The binder covers a patchwork surface on a bacterial GntR-family transcriptional regulator: a hydrophobic stretch of helix, proline-bearing loops with exposed backbone, and several arginines.

Target sequence: MRKKAGKQDEPVAQAGDDPTQPADATSSDQEIYERIVTAIMEHRLPPGTKLGEDKLAKIFGASRARVRQVLARLALERIVVLHPNRGAFIAEPTVEEAREVFEVRQPLEALVVRRVIDKADPRIIARLREHVQAEEDARAARDRRAIIRLSGEYHVLLAELSGSTLAARLMHELASLTCLIIFLYDAPSVPACRDQEHAEITQALADGNEAEAIRLMAEHLEHVEACLDLKRARPEELDLEAALAG

Starting sequence of the 74-residue minibinder: MTLEEKLERLFEIWEERYVEEGSAAEFLLHRYQGYFREAKETGDEEFLRELYDGFKEKFEYFVEQYGDEPPEGL

Predicted starting complex, target first:
């Protein structure tokens, strides 16, 4: 016997849902997380930067426990590294980890493209075009931090619009790591090659051309990786004579 | 100043301002010094220009982050 006696008038929550409490306990954690990730994506927190709990608590007006929870979340996502007795630091991906990020991004981005194509939703295309316009505006303004952040955020937005919560979470991690990887490994002699690629991918999505969108995305990722010097180990020690001269 | 001299000066300022043991600034300095040795050994002036431009860009991020003054004349 299955009897559901659950019936009632649900009273509407009152008083603007109790304005005496900010509706932000969870959003405060999320706000701290987002501000740190944004700073990482803009290169304002370079790889290896120490994230002091006391300093962050003061900056955000938050408890140390809350900051510690956010740092633990970032560490699970491999964007932060927790060192025993030394604290939290922005990650420093190795060359091998950088290669793995691009290896995983290839099939993940293709999956995301297919999902967006299958949705065939013009609102998704409009949102992507809006983002591409913001990228172009940042380039016109020569806002290097915004260019870097928005370039990575295109892929996160695409994954969010795909409707896969898991793909969006993974893309967030991989895009953040890619920003750190670019900071560490960009090659001085490789030509810039990124200006039109998101617009072209977005147009292929708008055309419903799955094969073209997947091809353009794969080429885009190859171009980003080609701008990196991943064939070199960390440089050896300084030239002792030059270092000692100064 | 030659481009070589400018880059050496940027390395000196960078090391004094930003380098701490195990820092990203230390990593980047060692990496660019390695490229600089290669450029000097090969005489590749275009590579040297690219190194200067690339390192200067990294420098600009740190100057802004720490509220420092840009290195004069460099």
């Amino acid at each position: 016997m299955r009897k559901k006696a659950g019936k009632q008038d649900e009273p509407v929550a009152q008083a603007g849902d109790d304005p005496t409490q900010p509706a932000d306990a969870t959003s405060s954690d999320q706000e701290i997380y987002e501000r740190i990730v944004t700073a990482i994506m803009e290169h304002r927190l370079p790889p290896g930067t120490k994230l002091g709990e006391d300093k962050l608590a003061k900056i955000f007006g938050a408890s140390r426990a809350r900051v510690r929870q956010v740092l633990a979340r970032l560490a699970l996502e491999r964007i932060v590294v927790l060192h025993p007795n030394r604290g939290a630091f922005i990650a420093e991906p190795t060359v091998e980890e950088a290669r793995e990020v691009f290896e995983v991004r290839q099939p993940l981005e293709a999956l995301v493209v297919r999902r967006v194509i299958d949705k065939a939703d013009p609102r998704i295309i409009a949102r992507l075009r809006e983002h591409v316009q913001a990228e172009e505006d940042a380039r016109a303004a020569r806002d290097r931090r915004a260019i870097i952040r928005l370039s990575g955020e295109y892929h996160v937005l695409l994954a969010e619009l795909s409707g896969s919560t898991l793909a969006a979470r993974l893309m967030h991690e991989l895009a953040s790591l890619t920003c750190l990887i670019i900071f560490l490994y960009d090659a001085p002699s490789v030509p810039a090659c990124r200006d039109q690629e998101h617009a072209e991918i977005t147009q292929a999505l708008a055309d419903g051309n799955e094969a073209e969108a997947i091809r353009l995305m794969a080429e885009h990722l190859e171009h980003v990786e080609a701008c990196l010097d991943l064939k070199r180990a960390r440089p050896e020690e300084l030239d002792l004579e030059a270092a000692l001269a100064g | 100043m030659t481009l070589e001299e400018k880059l050496e000066r940027l390395f000196e300022i960078w090391e004094e301002r930003y380098v701490e043991e195990g820092s990203a600034a230390e990593f980047l300095l060692h990496r660019y010094q390695g490229y600089f040795r290669e450029a000097k050994e090969t005489g590749d002036e275009e590579f040297l220009r690219e190194l200067y431009d690339g390192f200067k860009e990294k420098f600009e991020y740190f100057v802004e982050q720490y509220g420092d003054e840009p290195p004069e004349g460099l």

On the target, F183, L184 and Y185 form the hydrophobic stretch, the loops carry P46, P47 and P188, and the arginines include R44, R144, R145 and R232. The binder meets them with its second and third helices. All structures and binding effects described here are computed, not measured. Each trial is compared with the parent sequence, the best design up to that point.

## Trial 1: R37E

The binder's R37, in helix 2, has no steady contact with the target. Reversing its charge leaves the ranking about the same, and the parent sequence stays. The glutamate finds no partner either, which probably explains the indifference.

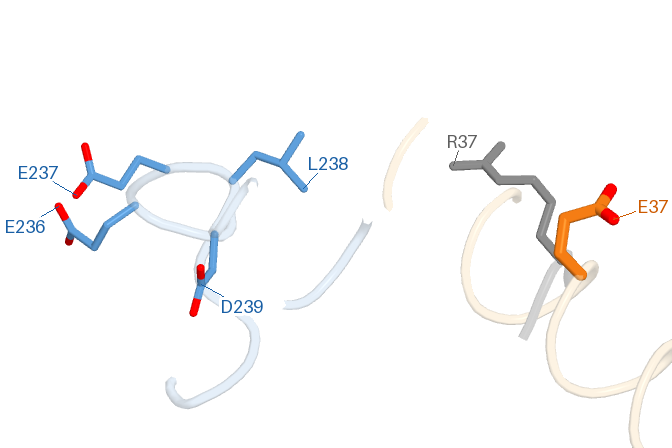
R37E, with the old side chain in gray, the new one in orange and target residues E236 to D239 in blue. In every panel, a dashed line is a polar contact in that particular model; the text follows the consensus of the predictions, so the two can differ.

## Trial 2: E64W

E64, in the binder's helix 3, forms a salt bridge with target R145. With tryptophan there, the design is predicted to bind about as well, and the change is not kept. The ring lies against target R44 and R145, so packing may make up for the lost charge pair.

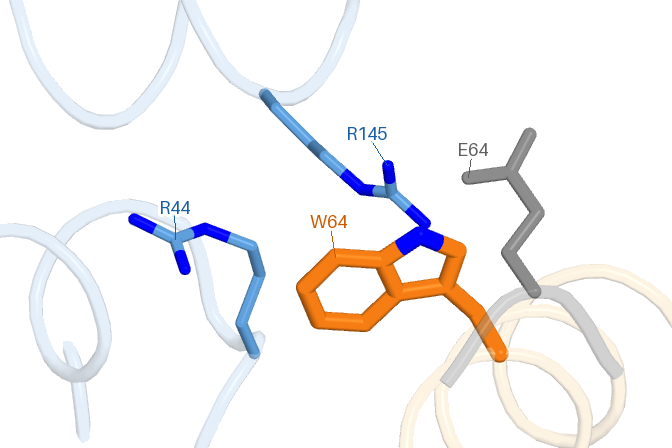
E64W beside target R44 and R145.

## Trial 3: Q65A

Next along helix 3, Q65 only grazes target R44, P46 and R145. The alanine variant is predicted to bind far more tightly and becomes the parent sequence. A65 rests against target P46, and the binder shifts its position. A small nonpolar side chain probably lets the helix settle onto the proline ring where a long polar one fits poorly.

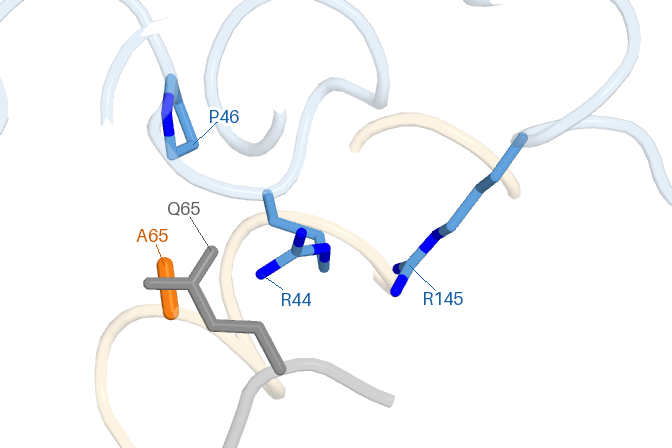
Q65A with target R44, P46 and R145.

## Trial 4: Y32P/Y35L/L51Y

In helix 2, Y32 brushes target D186 and P188, while Y35 lies against P188 and R232 and hydrogen-bonds to D229. L51, in helix 3, also touches target P188. The variant ranks far lower and is dropped. It has no reliable modelled placement, so its contacts cannot be read. Proline may disrupt the helix, though either of the other changes could also hurt.

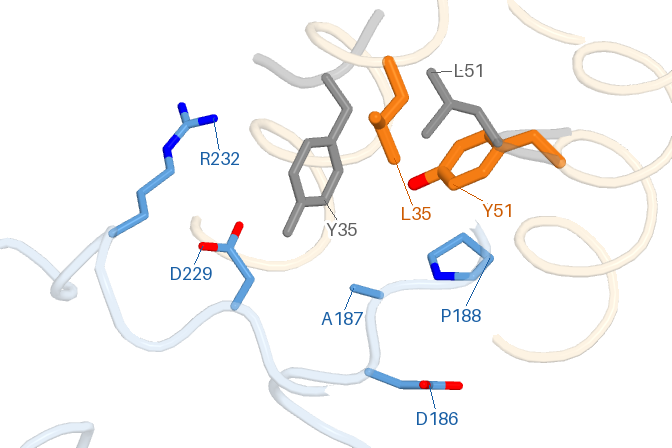
Y35L and L51Y near target P188, D229 and R232.

## Trial 5: Y35I/E50Y/F62Y

The binder's Y35 spans target P188, D229 and R232. In helix 3, E50 touches target S189, and F62 sits against target P46 and F183. This combination is predicted to bind far more weakly and is set aside. I35 keeps only the P188 contact, Y50 scarcely reaches the target, and Y62 retains its packing while adding a hydrogen bond to the backbone of target P47. Losing the reach and hydroxyl of Y35 is a plausible cost, but it is not isolated here.

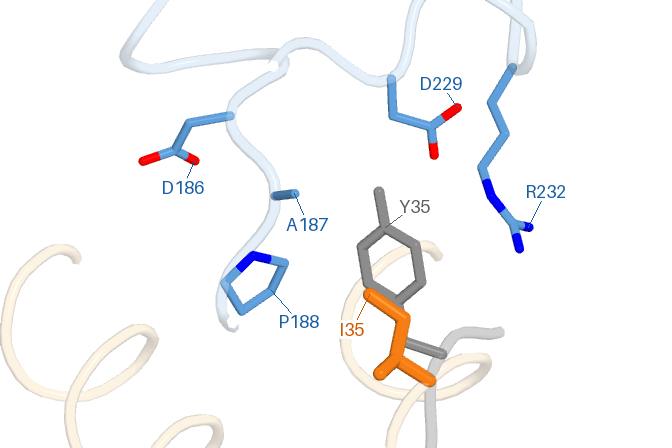
Y35I with target P188, D229 and R232.

## Trial 6: E50Q

This change removes the charge from the binder's E50, which rests on target S189. Predicted binding is essentially unchanged, so the parent sequence keeps glutamate. Glutamine makes the same contact, suggesting that the charge matters little by itself.

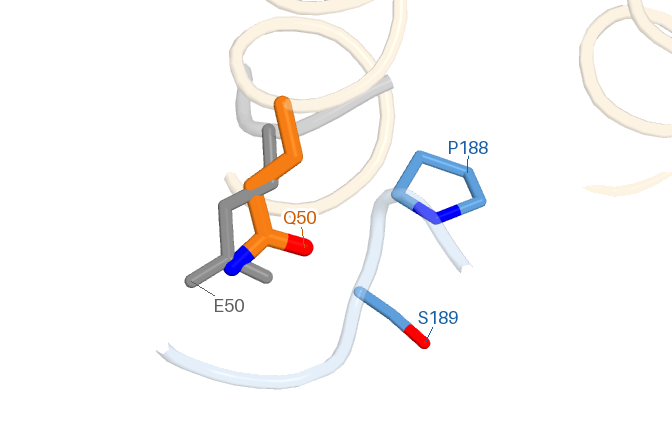
E50Q next to target P188 and S189.

## Trial 7: A24K/Y35L

A24, early in helix 2, nestles against target P47 and E92, while Y35 contacts target P188, D229 and R232. The pair of changes ranks far lower and is discarded. K24 touches target E92 and L184 and hydrogen-bonds to E92 through its backbone, while L35 holds only P188. The binder shifts, and its F27 loses target L184 and R234. Crowding by lysine, loss of the tyrosine, or both may be responsible.

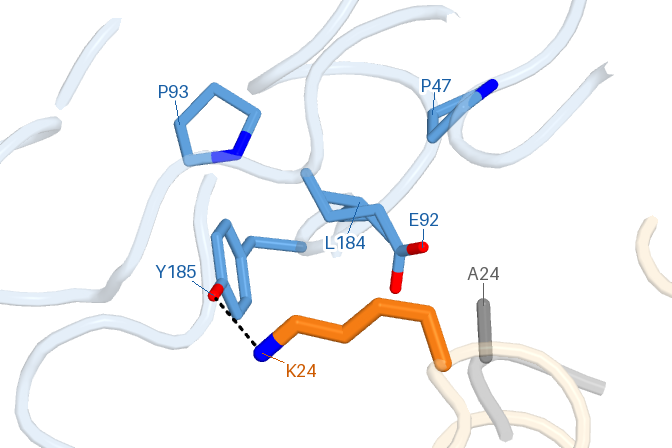
A24K among target P47, E92 and L184.

## Trial 8: R31Y

In the parent sequence, R31 of helix 2 lies along target Y185, D229 and R232 and hydrogen-bonds to the D229 backbone. The tyrosine variant is predicted to bind worse and is not adopted. Y31 keeps those packing partners and bonds to the backbone of target Y185 and D186. Other contacts come and go, with the binder's K58 losing its hydrogen bond to target F183 and E50 leaving target S189. The contacts do not clearly explain the drop.

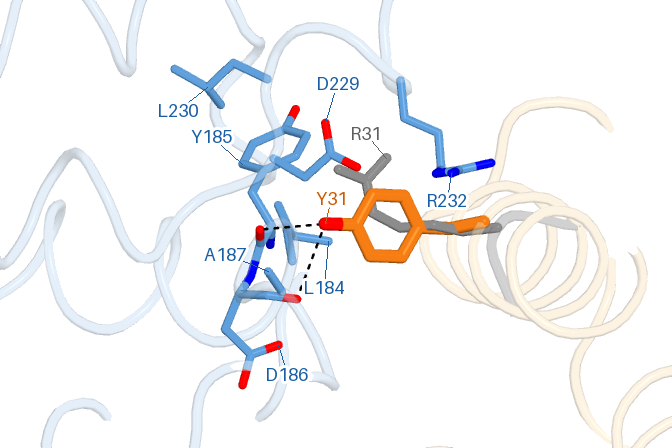
R31Y with target Y185, D186, D229 and R232.

## Trial 9: L28V/E57G

L28, in helix 2, presses against target F183 and L184, and E57, in helix 3, forms a salt bridge with target R144. With both shortened, the design is predicted to bind far more weakly, and the parent sequence stands. Each new residue barely reaches its former partners. Lost hydrophobic packing, the missing salt bridge and glycine's tendency to loosen helices could all contribute.

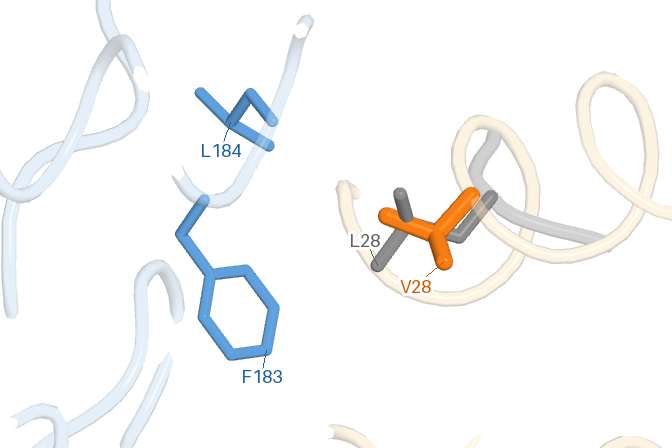
L28V facing target F183 and L184.

## Trial 10: H30Q

H30, in helix 2, makes only glancing contact with target P235. The variant ranks about level with the parent sequence and is not kept. Q30 has no steady target contact, and there was probably little to lose.

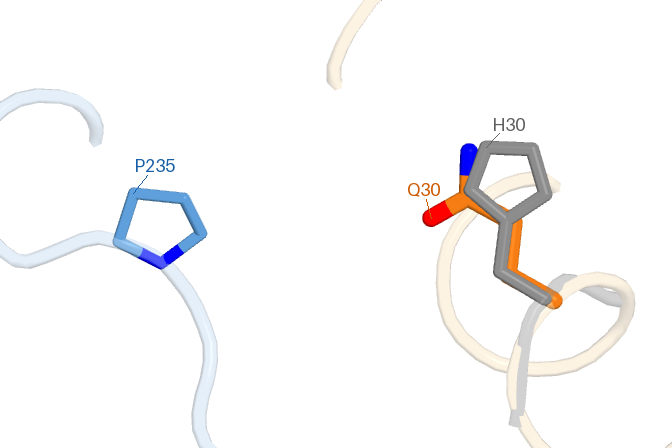
H30Q near target P235.

## Trial 11: R31M/Y61T/E64Q

The binder's R31 contacts target Y185, D229 and R232. In helix 3, Y61 lies against target H43, R145 and F183, and E64 pairs with R145. Together the changes rank lower and are dropped. M31 touches only target D229. T61 bonds to the backbone of target H43 and meets R44, P46 and F183, while Q64 hydrogen-bonds to R145 in place of the salt bridge. Sparser contact at position 31 and a looser hold on target R145 are both possible causes.

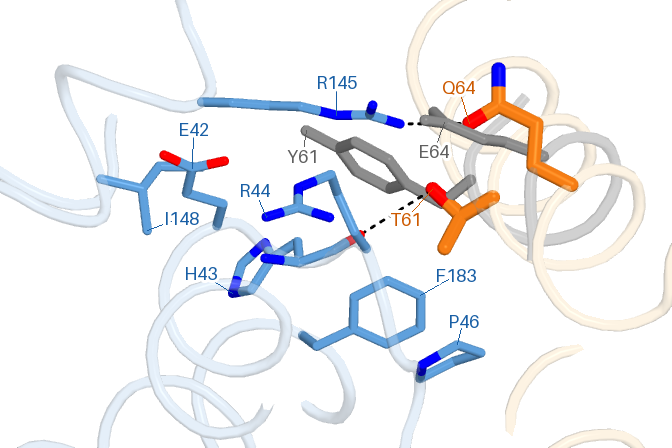
Y61T and E64Q with target H43, R44, P46, R145 and F183.

## Trial 12: E50Q/L51V

The binder's E50 and L51 touch target S189 and P188, respectively. This variant is predicted to bind better and becomes the parent sequence. Q50 now contacts both loop residues, and V51 stays on P188. Since E50Q alone made little difference, the valine seems to matter, either by itself or with glutamine. Its smaller size may let the loop sit more snugly.

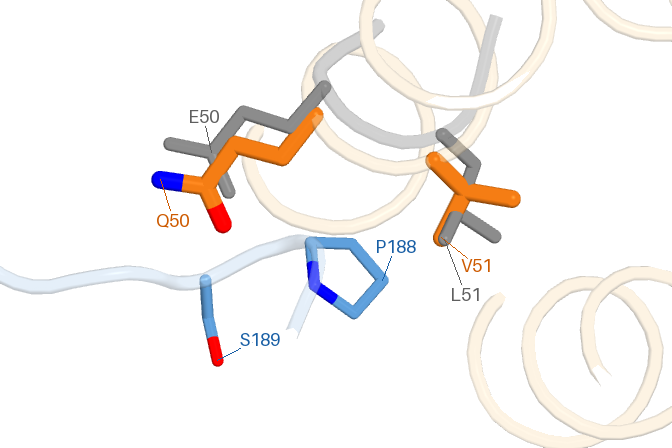
E50Q and L51V beside target P188 and S189.

## Trial 13: R31F/Q50E/V51L

The binder's R31 now hydrogen-bonds to the backbone of target D229 and R232, while Q50 and V51 cover the target's P188 loop. The variant ranks lower, leaving the parent sequence in place. F31 lies against target Y185, D229 and R232 without hydrogen bonds, E50 only skims the loop, and L51 still touches P188. Undoing the previous changes could account for the decline, so the effect of phenylalanine is unclear.

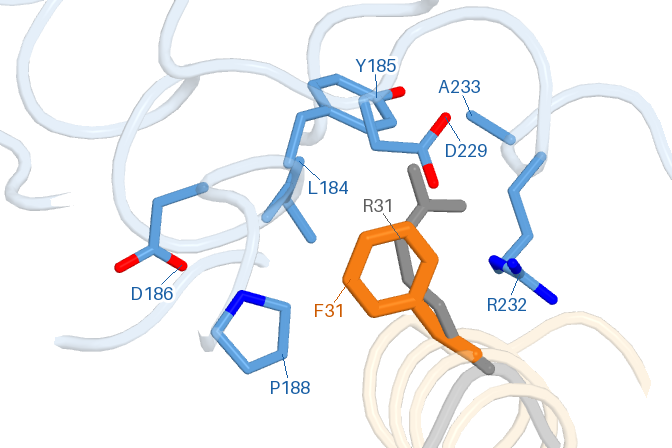
R31F with target Y185, D229 and R232.

## Trial 14: G22N/R31Y/G34D

G22, in the loop before helix 2, lightly touches target E92. Within the helix, R31 bonds to the backbone of target D229 and R232, and G34 grazes R232. The three changes together are predicted to tighten binding and are carried forward.

N22 hydrogen-bonds to the backbone of target P47 and G48, Y31 does the same with Y185 and D186, and D34 forms a salt bridge with R232. The binder's S23 and A24 also gain hydrogen bonds to target E92. R31Y alone ranked lower in an earlier parent sequence, so the gain may come from the glycine replacements or from the combination.

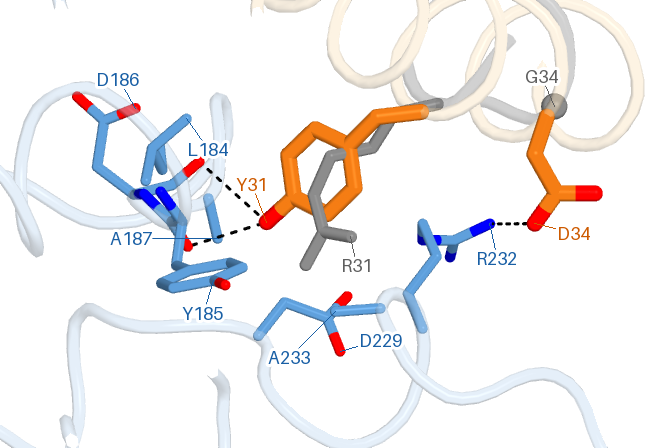
R31Y and G34D with target Y185, D186, D229 and R232.

## Trial 15: E38L/Y66I

E38, in helix 2, forms a salt bridge with target R232, and Y66, in helix 3, brushes target G48 and T49. The variant is predicted to bind more weakly and is not kept. Neither replacement makes steady target contact, and the binder's Y35 also loses R232. A poorer grip on that arginine is a likely reason, although Y66I may contribute.

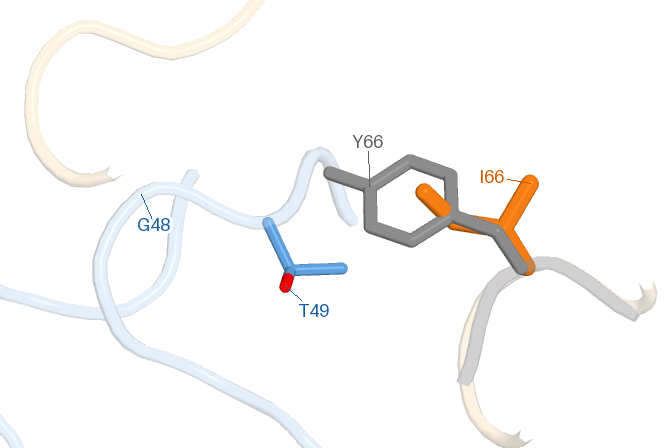
Y66I near target G48 and T49.

## What this target wants

The best design comes from trial 14. It carries G22N/R31Y/G34D/E50Q/L51V/Q65A, ranks far higher than the start and has a confidently predicted interface.

Final sequence: MTLEEKLERLFEIWEERYVEENSAAEFLLHYYQDYFREAKETGDEEFLRQVYDGFKEKFEYFVEAYGDEPPEGL

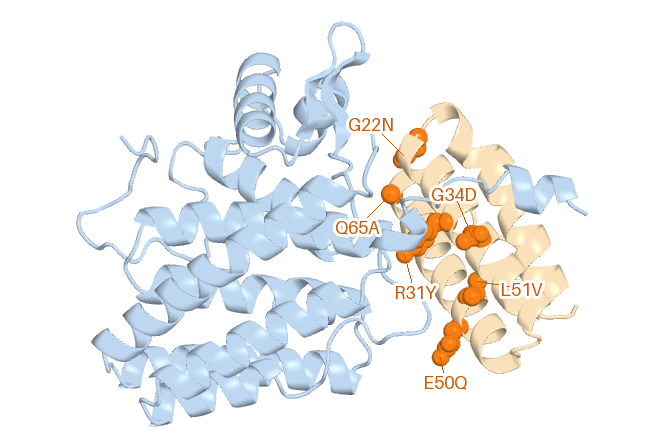
The final complex, with the target in pale blue, the binder in pale orange and side chains that differ from the start as orange spheres.

The predictions favor a hydrophobic center, with binder F27, L28, Y61 and F62 covering target F183 to Y185. Beside the target's prolines they favor compact side chains: alanine at binder position 65 against P46, the clearest single gain, and valine at 51, accompanied by glutamine at 50, against P188.

Around this center, the favored design pairs acidic residues with target arginines: D34 and E38 with R232, E57 with R144, and E64 with R44 and R145, although tryptophan is tolerated at 64. Binder Y35 links target P188, D229 and R232. Binder N22 and Y31 hydrogen-bond to exposed target backbone, but are supported only as a set with D34.

The predictions argue against replacing Y35 with an aliphatic residue, shortening L28 and E57, removing the charge at 38, and placing lysine at 24 or proline within helix 2. Each of these was tried alongside other changes, so their individual costs remain uncertain.